User: The target is a nucleotidyltransferase with this sequence: MAARPDLRSIVERNRMEILDLVRRHRGRSIAVFGSVARGEATLDSDIDFLVEFESSTSLLDLVHLEAALAELLGVDVDVVSEGALLDRDAEIRNDAIKL
The starting design is a nanobody with this sequence: QVQLQESGGGLVQPGGSLRLSCAASGFSAALHYASWVRQAPGEGREWVSSIIAGFDATYYADSVKGRFTIARDNVKNTLYLLMDSLKSDDTAVYYCARLRAGSGEYKSWGQGTQVTVSS

Predicted complex (target, then binder):
Amino acid sequence: MAARPDLRSIVERNRMEILDLVRRHRGRSIAVFGSVARGEATLDSDIDFLVEFESSTSLLDLVHLEAALAELLGVDVDVVSEGALLDRDAEIRNDAIKL
Amino acid sequence: QVQLQESGGGLVQPGGSLRLSCAASGFSAALHYASWVRQAPGEGREWVSSIIAGFDATYYADSVKGRFTIARDNVKNTLYLLMDSLKSDDTAVYYCARLRAGSGEYKSWGQGTQVTVSS
Repeated sequence: MAARPDLRSIVERNRMEILDLVRRHRGRSIAVFGSVARGEATLDSDIDFLVEFESSTSLLDLVHLEAALAELLGVDVDVVSEGALLDRDAEIRNDAIKL
Repeated sequence: QVQLQESGGGLVQPGGSLRLSCAASGFSAALHYASWVRQAPGEGREWVSSIIAGFDATYYADSVKGRFTIARDNVKNTLYLLMDSLKSDDTAVYYCARLRAGSGEYKSWGQGTQVTVSS
């Protein structure tokens, strides 16, 4: 039986494709946060991405990006806009690992 | 694991108002795509309202448009549903839920808070 891949390595192997998807959906940057960034993820975990979108983006950009990332990576994905973060979320930004 | 806890329900007369709250444990962006869903006795769950933070995007079922307002607190990790002009048809258990934006599927649910509108 092949070893089960960890979620951090799935992200790294697909770095360039992830960056391409982000740019195609009006994203300026993308980072991993949450359990994957902290090295605490299980195989049942979602991959949490933090994305800074251009000011002209729409809900459809977020919807399409999240669906595309899930399809690319073969796992559940959660895309959070930087604009959704509250001031007290500074620790998320500090823990995030930019691609 | 993100946990959701609703509060603010109660008994109110027709035409009255209530404010429901949904507190999320964990990081505050856990409620970036969130909904209120209600379930009347003996019925299935009915979507009420959704919010996507950061895009000024709010959505409402036709049955509640103009009467309900969904909002997220910029200071607290809390989702609100402001309910005005309540009608007996609004009687239900109200749940907050987190969603996946790409699929629209629900990720997790709160335990619910009862709203009863009766004279």
How does it sit on the target?

Reply: The prediction cannot place it reliably, so it has no contacts to describe. All structures and binding changes here are computed, not measured in a laboratory. Residues are numbered sequentially along each chain, not by an antibody scheme.

User: Does the A53W mutant, in CDR2, bind less or more avidly than the start?

Reply: Less avidly, by prediction. Neither Ala53 nor the much bulkier Trp53 gives the nanobody a dependable pose, so contacts cannot explain the drop. The start remains the running best.

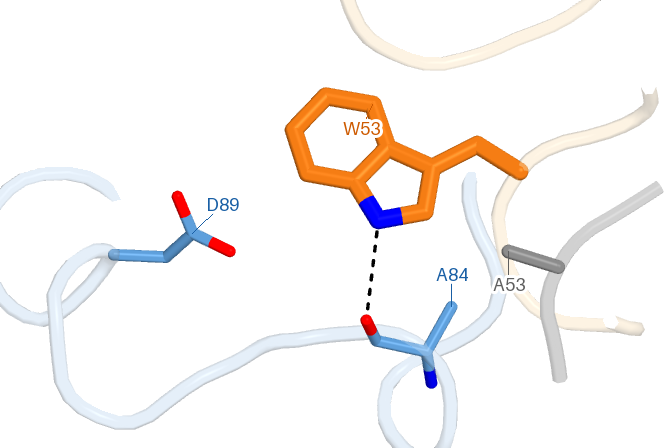
A53W, with the old side chain gray, the new one orange, and target residues Ala84 and Asp89 blue. In every panel, a dashed line is a polar contact in that particular model; a bond that most other predictions lack is treated as absent in the text.

User: Would I52F with A53V, both in CDR2, be preferred over the running best?

Reply: Yes, it is predicted to bind better. The nanobody now takes a defined position, with its Phe52 against the target's helical Leu59 and its Val53 grazing the target's Ala84. An aromatic ring is a plausible partner for leucine's hydrophobic side chain, but this mutant cannot separate the two substitutions. Both are carried forward.

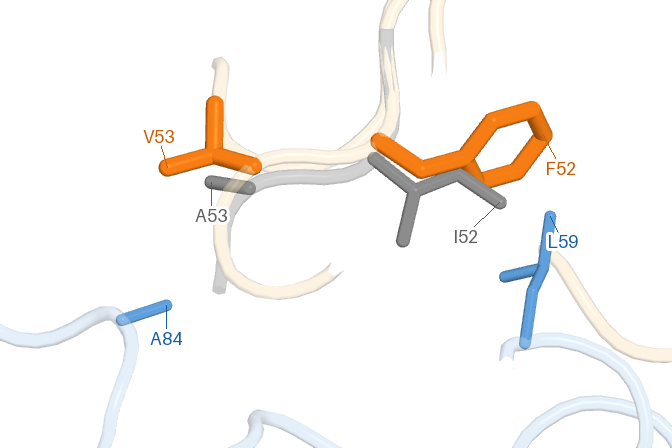
I52F and A53V, with target residues Leu59 and Ala84.

User: Summarise the binding consequence of F52L.

Reply: Greatly reduced predicted binding. Phe52 rests on the target's Leu59, whereas the leucine mutant cannot be placed with confidence. Hydrophobicity alone seems insufficient here, and the ring's broad, flat face may matter. Phe52 stays.

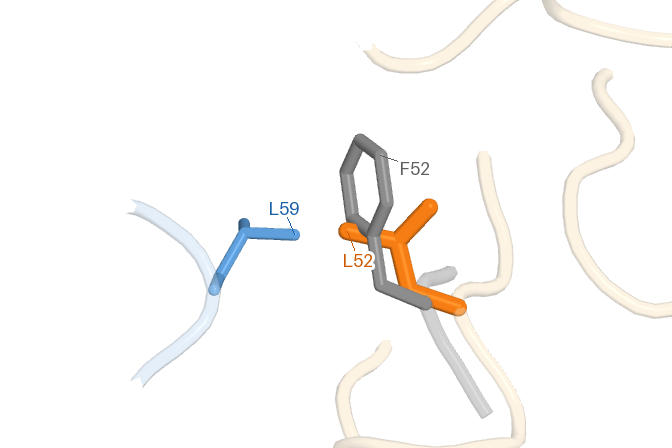
F52L, with target residue Leu59.

User: Does G102I, in CDR3, bind less or more avidly than the running best?

Reply: Far less avidly, as modelled. The backbone of Gly102 hydrogen bonds to Glu66 on a target helix, and with isoleucine the whole pose becomes uncertain. A bulky, branched side chain may not fit where the loop comes so close. The substitution is dropped.

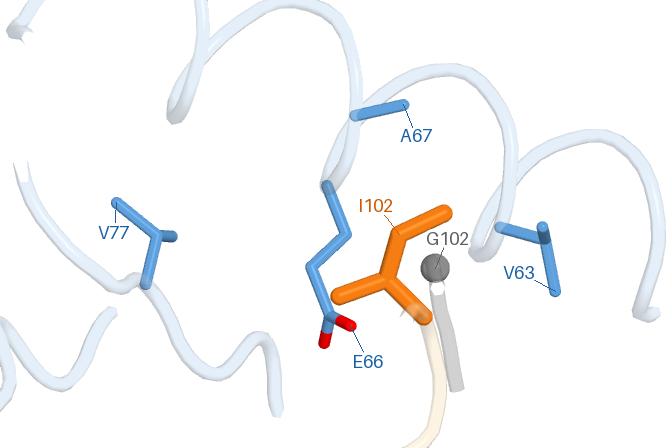
G102I, with target residues Val63, Glu66, Ala67 and Val77.

User: Would G102S be preferred for engaging the target?

Reply: Yes, it is expected to bind better. Ser102 keeps the backbone hydrogen bond to the target's Glu66, adds another through its side chain, and nestles against the target's Val63, Glu66 and Ala67. A small hydroxyl donor appears to suit this carboxylate. Although the binder's Phe27 loses contact with the target's Ile92, this mutant becomes the running best.

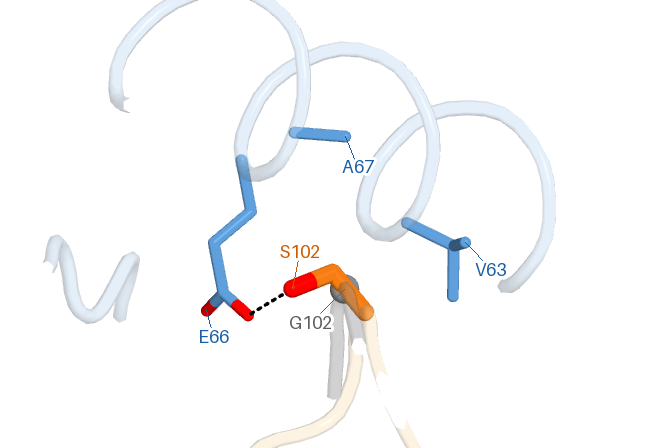
G102S, with target residues Val63, Glu66 and Ala67.

User: What is the binding consequence of F52I?

Reply: Reduced predicted binding. Ile52 still meets the target's Leu59, but contacts shift elsewhere. The binder's Phe27, Ser28 and Phe55 gain contacts with the target's Ile92, Arg88 and Thr57, respectively. Phe55 leaves the target's Ser81, and the binder's Tyr33 and Val75 lose hydrogen bonds to the target's Val79 and Arg88. Together with F52L, this suggests that position 52 prefers a ring to an aliphatic chain. Phe52 is kept.

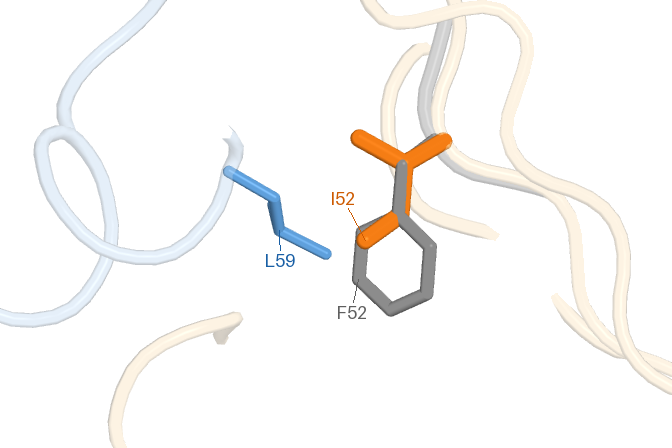
F52I, with target residue Leu59.

User: Does K107H, in CDR3, bind less or more avidly?

Reply: Less avidly, in the prediction. Lys107 forms a salt bridge with Asp78 on a target strand, while histidine only brushes the target's Asp46 and Asp78. Being shorter and mostly neutral, it probably serves this acidic patch poorly. The binder's Arg98 takes up a bridge to Asp78 and its Phe27 regains the target's Ile92, while its Val75 loses the bond to the target's Arg88. Lys107 stays.

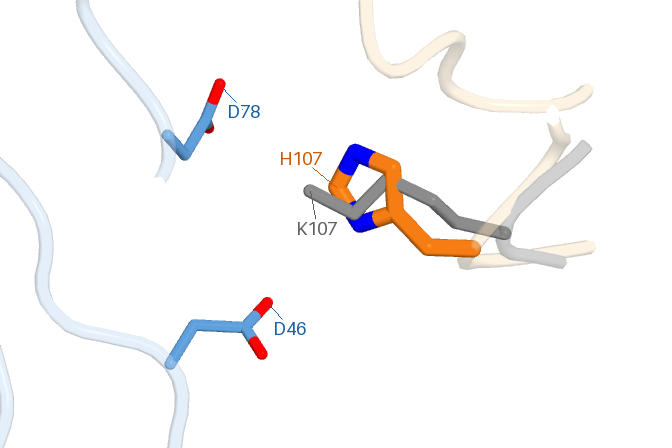
K107H, with target residues Asp46 and Asp78.

User: Would V53I with F55R, both in CDR2, be preferred?

Reply: No, the running best is predicted to bind far better. Its Val53 only skims the target's Ala84, but its Phe55 lies against the target's Phe53, Ser58, Leu59, Leu62 and Ser81. The mutant has no reliable placement. Putting a charge into that largely hydrophobic patch is a likely cause, though Ile53 may contribute. Neither substitution is kept.

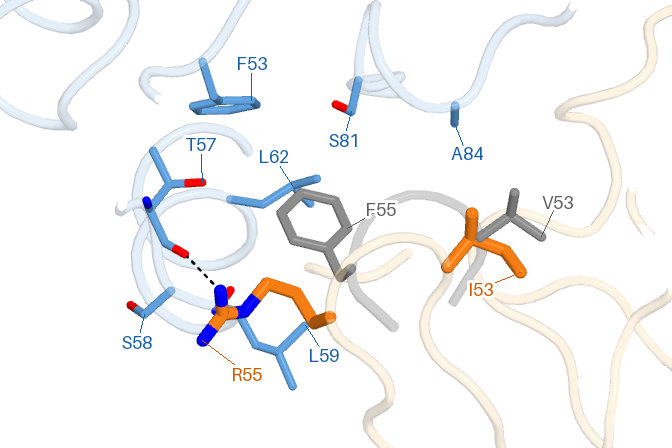
V53I and F55R, with target residues including Phe53, Leu59, Leu62 and Ala84.

User: Summarise the effect of A29V with H32E, in CDR1.

Reply: Reduced computed binding. Ala29 lightly touches the target's Ile92, and Val29 sits more fully against both Ile92 and the target's Val80. His32 grazes Val80, while Glu32 grazes that residue and the target's Ala84. The binder's Val75 also loses its bond to the target's Arg88. A negative charge near an acidic surface might outweigh the added packing, but the two effects are not separated. Both substitutions are dropped.

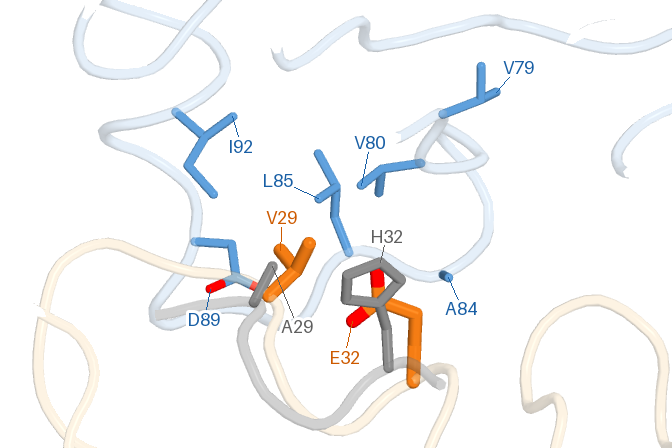
A29V and H32E, with target residues including Val80, Ala84 and Ile92.

User: Does Y33A, in CDR1, bind less or more avidly than the running best?

Reply: More avidly, as modelled. Tyr33 leans on the target's Leu62 and hydrogen bonds to the backbone of the target's Val79, whereas Ala33 makes no consistent contact. The binder's Phe55 gains the target's Thr57, and its Val75 loses the bond to the target's Arg88. These contacts do not readily explain the gain, though removing a large ring may let neighbouring loops settle. Ala33 joins the running best.

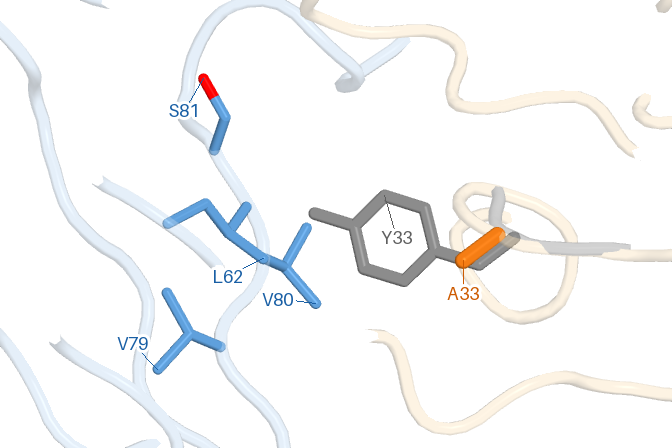
Y33A, with target residues Leu62, Val79, Val80 and Ser81.

User: Would S102D be preferred over the running best?

Reply: No, the running best is expected to bind better. Asp102 retains the backbone bond to the target's Glu66, but loses serine's side-chain bond and its contact with the target's Val63. It also puts a negative charge beside Glu66, which probably repels it. Elsewhere, the binder's Phe55 leaves the target's Ser81. New salt bridges from the binder's Arg98 and Lys107 to the target's Asp78 and Asp46, and contact between its Ala101 and the target's Leu62, apparently fail to compensate. Ser102 stays.

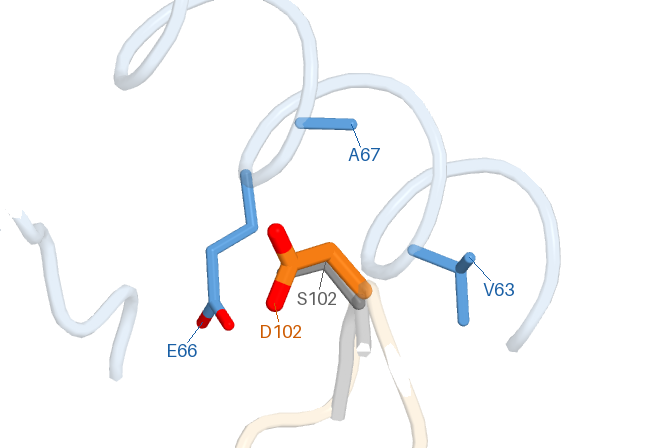
S102D, with target residues Val63, Glu66 and Ala67.

User: What is the binding consequence of S102N?

Reply: Reduced predicted binding. Asn102 keeps the backbone bond and the packing against the target's Val63, Glu66 and Ala67, and the binder's Lys107 gains a bridge to the target's Asp46. The side-chain hydrogen bond to Glu66 is gone, however. Since asparagine is neutral, avoiding repulsion seems insufficient, and serine's small size and hydroxyl probably matter. Serine is retained.

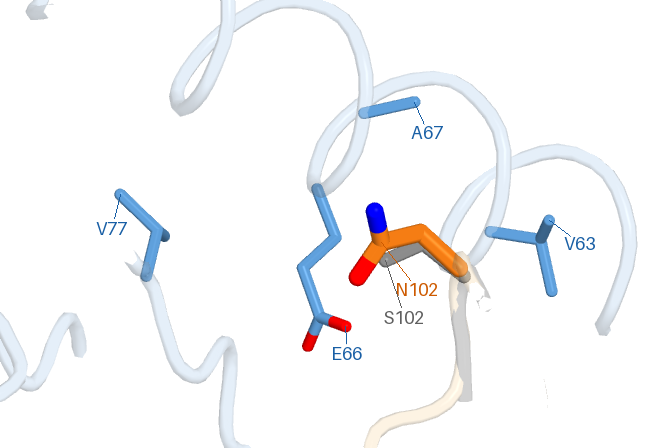
S102N, with target residues Val63, Glu66, Ala67 and Val77.

User: Does H32Y bind less or more avidly?

Reply: Less avidly, by prediction. In the current running best, His32 hydrogen bonds to the target's Asp78 and rests on its Val80. Tyr32 lies along Val79 and Val80 of that target strand without making the bond. The extra packing seems a poor trade for the polar contact, and His32 stays.

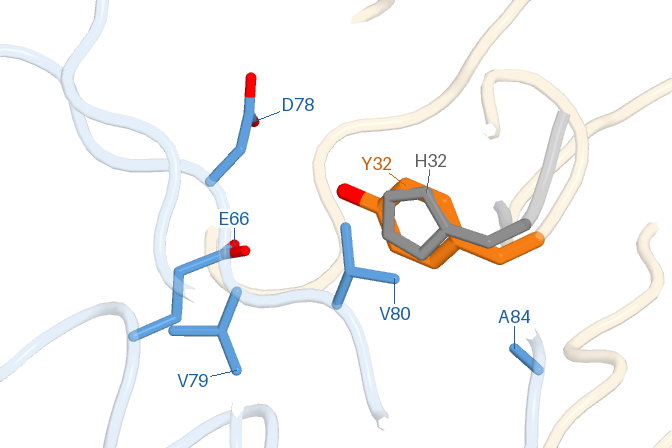
H32Y, with target residues including Asp78, Val79 and Val80.

User: Would V53W with K107H be preferred?

Reply: No, the running best has better predicted binding. Trp53 contacts the target's Ala84, as Val53 now does. His107 gives up lysine's salt bridge to the target's Asp78 and only just reaches its Asp46, while the binder's Arg98 again bridges to Asp78. K107H alone is also unfavourable, so it may account for the drop, leaving tryptophan's effect unclear. Neither is carried forward.

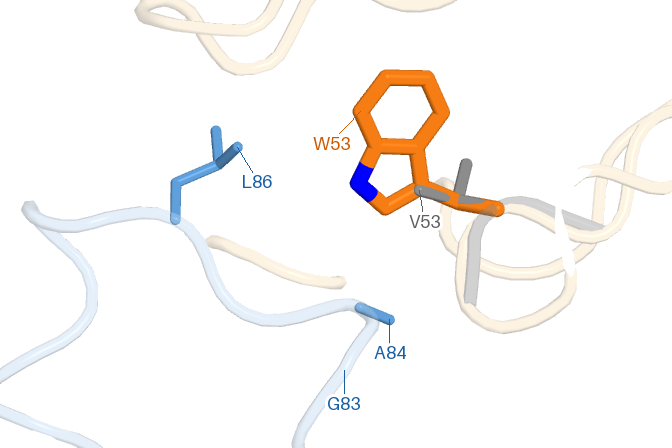
V53W, with target residues Gly83, Ala84 and Leu86.

User: Summarise the binding consequence of A29G.

Reply: Essentially unaltered predicted binding. Ala29 makes glancing contact with the target's Val80, Leu85, Asp89 and Ile92, and glycine keeps all but Ile92. The binder's Phe55 also slips off the target's Thr57. Alanine's methyl group seems to contribute little, and the running best is unchanged.

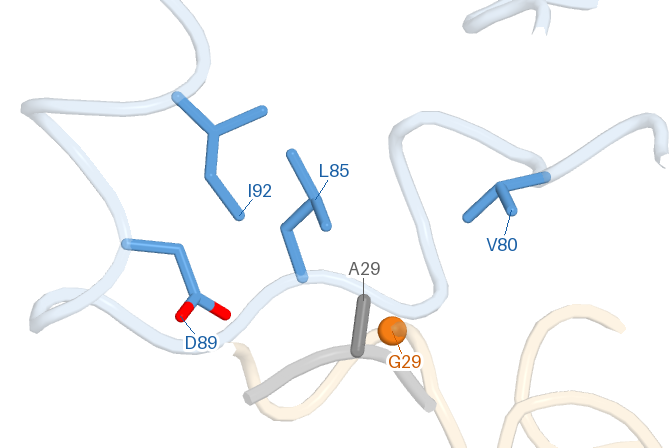
A29G, with target residues Val80, Leu85, Asp89 and Ile92.

User: Does F55N bind less or more avidly than the running best?

Reply: Far less avidly, as computed. The binder's Phe55 covers the target's Phe53, Thr57, Ser58, Leu59, Leu62 and Ser81, and with asparagine no trustworthy pose emerges. A small polar amide presumably cannot replace the ring on this patch, which agrees with the mutant containing F55R. Phe55 stays.

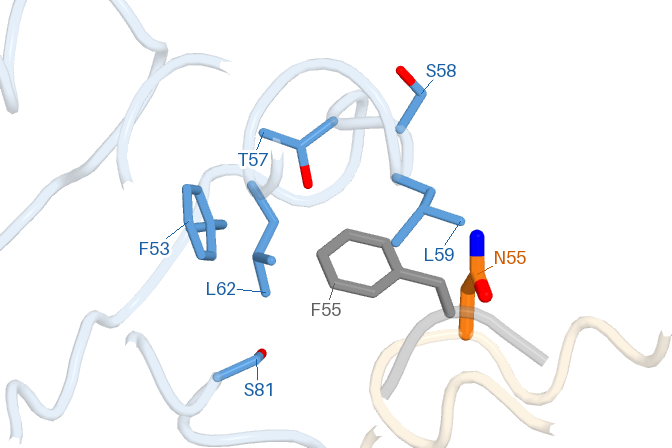
F55N laid onto the earlier design's pose, with target residues including Phe53, Leu59, Leu62 and Ser81.

User: Which design is best overall, and what does this target want from a binder?

Reply: The best carries Y33A, I52F, A53V and G102S. It is predicted to bind far better than the start, with moderate confidence in the modelled interface. Its sequence is: QVQLQESGGGLVQPGGSLRLSCAASGFSAALHAASWVRQAPGEGREWVSSIFVGFDATYYADSVKGRFTIARDNVKNTLYLLMDSLKSDDTAVYYCARLRASSGEYKSWGQGTQVTVSS

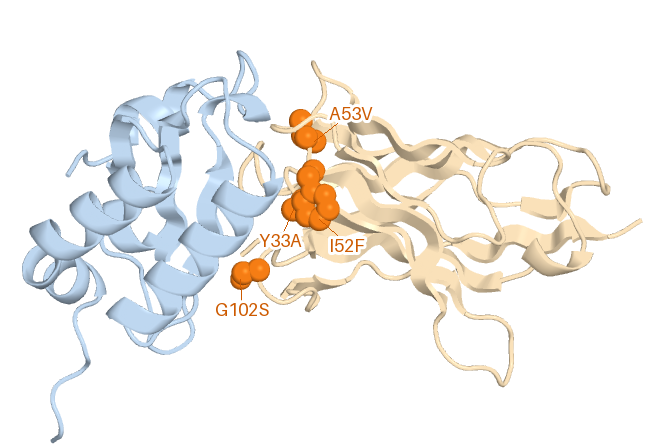
The whole final complex, with the target pale blue, the binder pale orange, and side chains that differ from the start as orange spheres.

The predictions favour an aromatic CDR2, with Phe55 on the target's patch around Phe53, Leu59 and Leu62, and the binder's Phe52 and Tyr59 also against Leu59. In CDR3 they favour a small hydrogen bond donor, Ser102, at the target's Glu66, supported by the backbone of the binder's Ala101. Long, positive side chains suit the target's acidic patch: the binder's Lys107 pairs with Asp78, and its Arg100 with Asp46 and Asp76.

In CDR1 they favour His32 bonded to the target's Asp78, and alanine over tyrosine at position 33. Around these, the binder's Phe27 meets the target's Phe33 and Ile92, its Ser28 bonds to the target's Asp89, and its Val53 and framework Arg72 engage the target's Ala84, though none of these four binder residues has its role isolated.

On the binder, the predictions argue against a polar residue at 55, leucine or isoleucine at 52, larger or acidic replacements for Ser102, tyrosine at 32, and histidine in place of Lys107.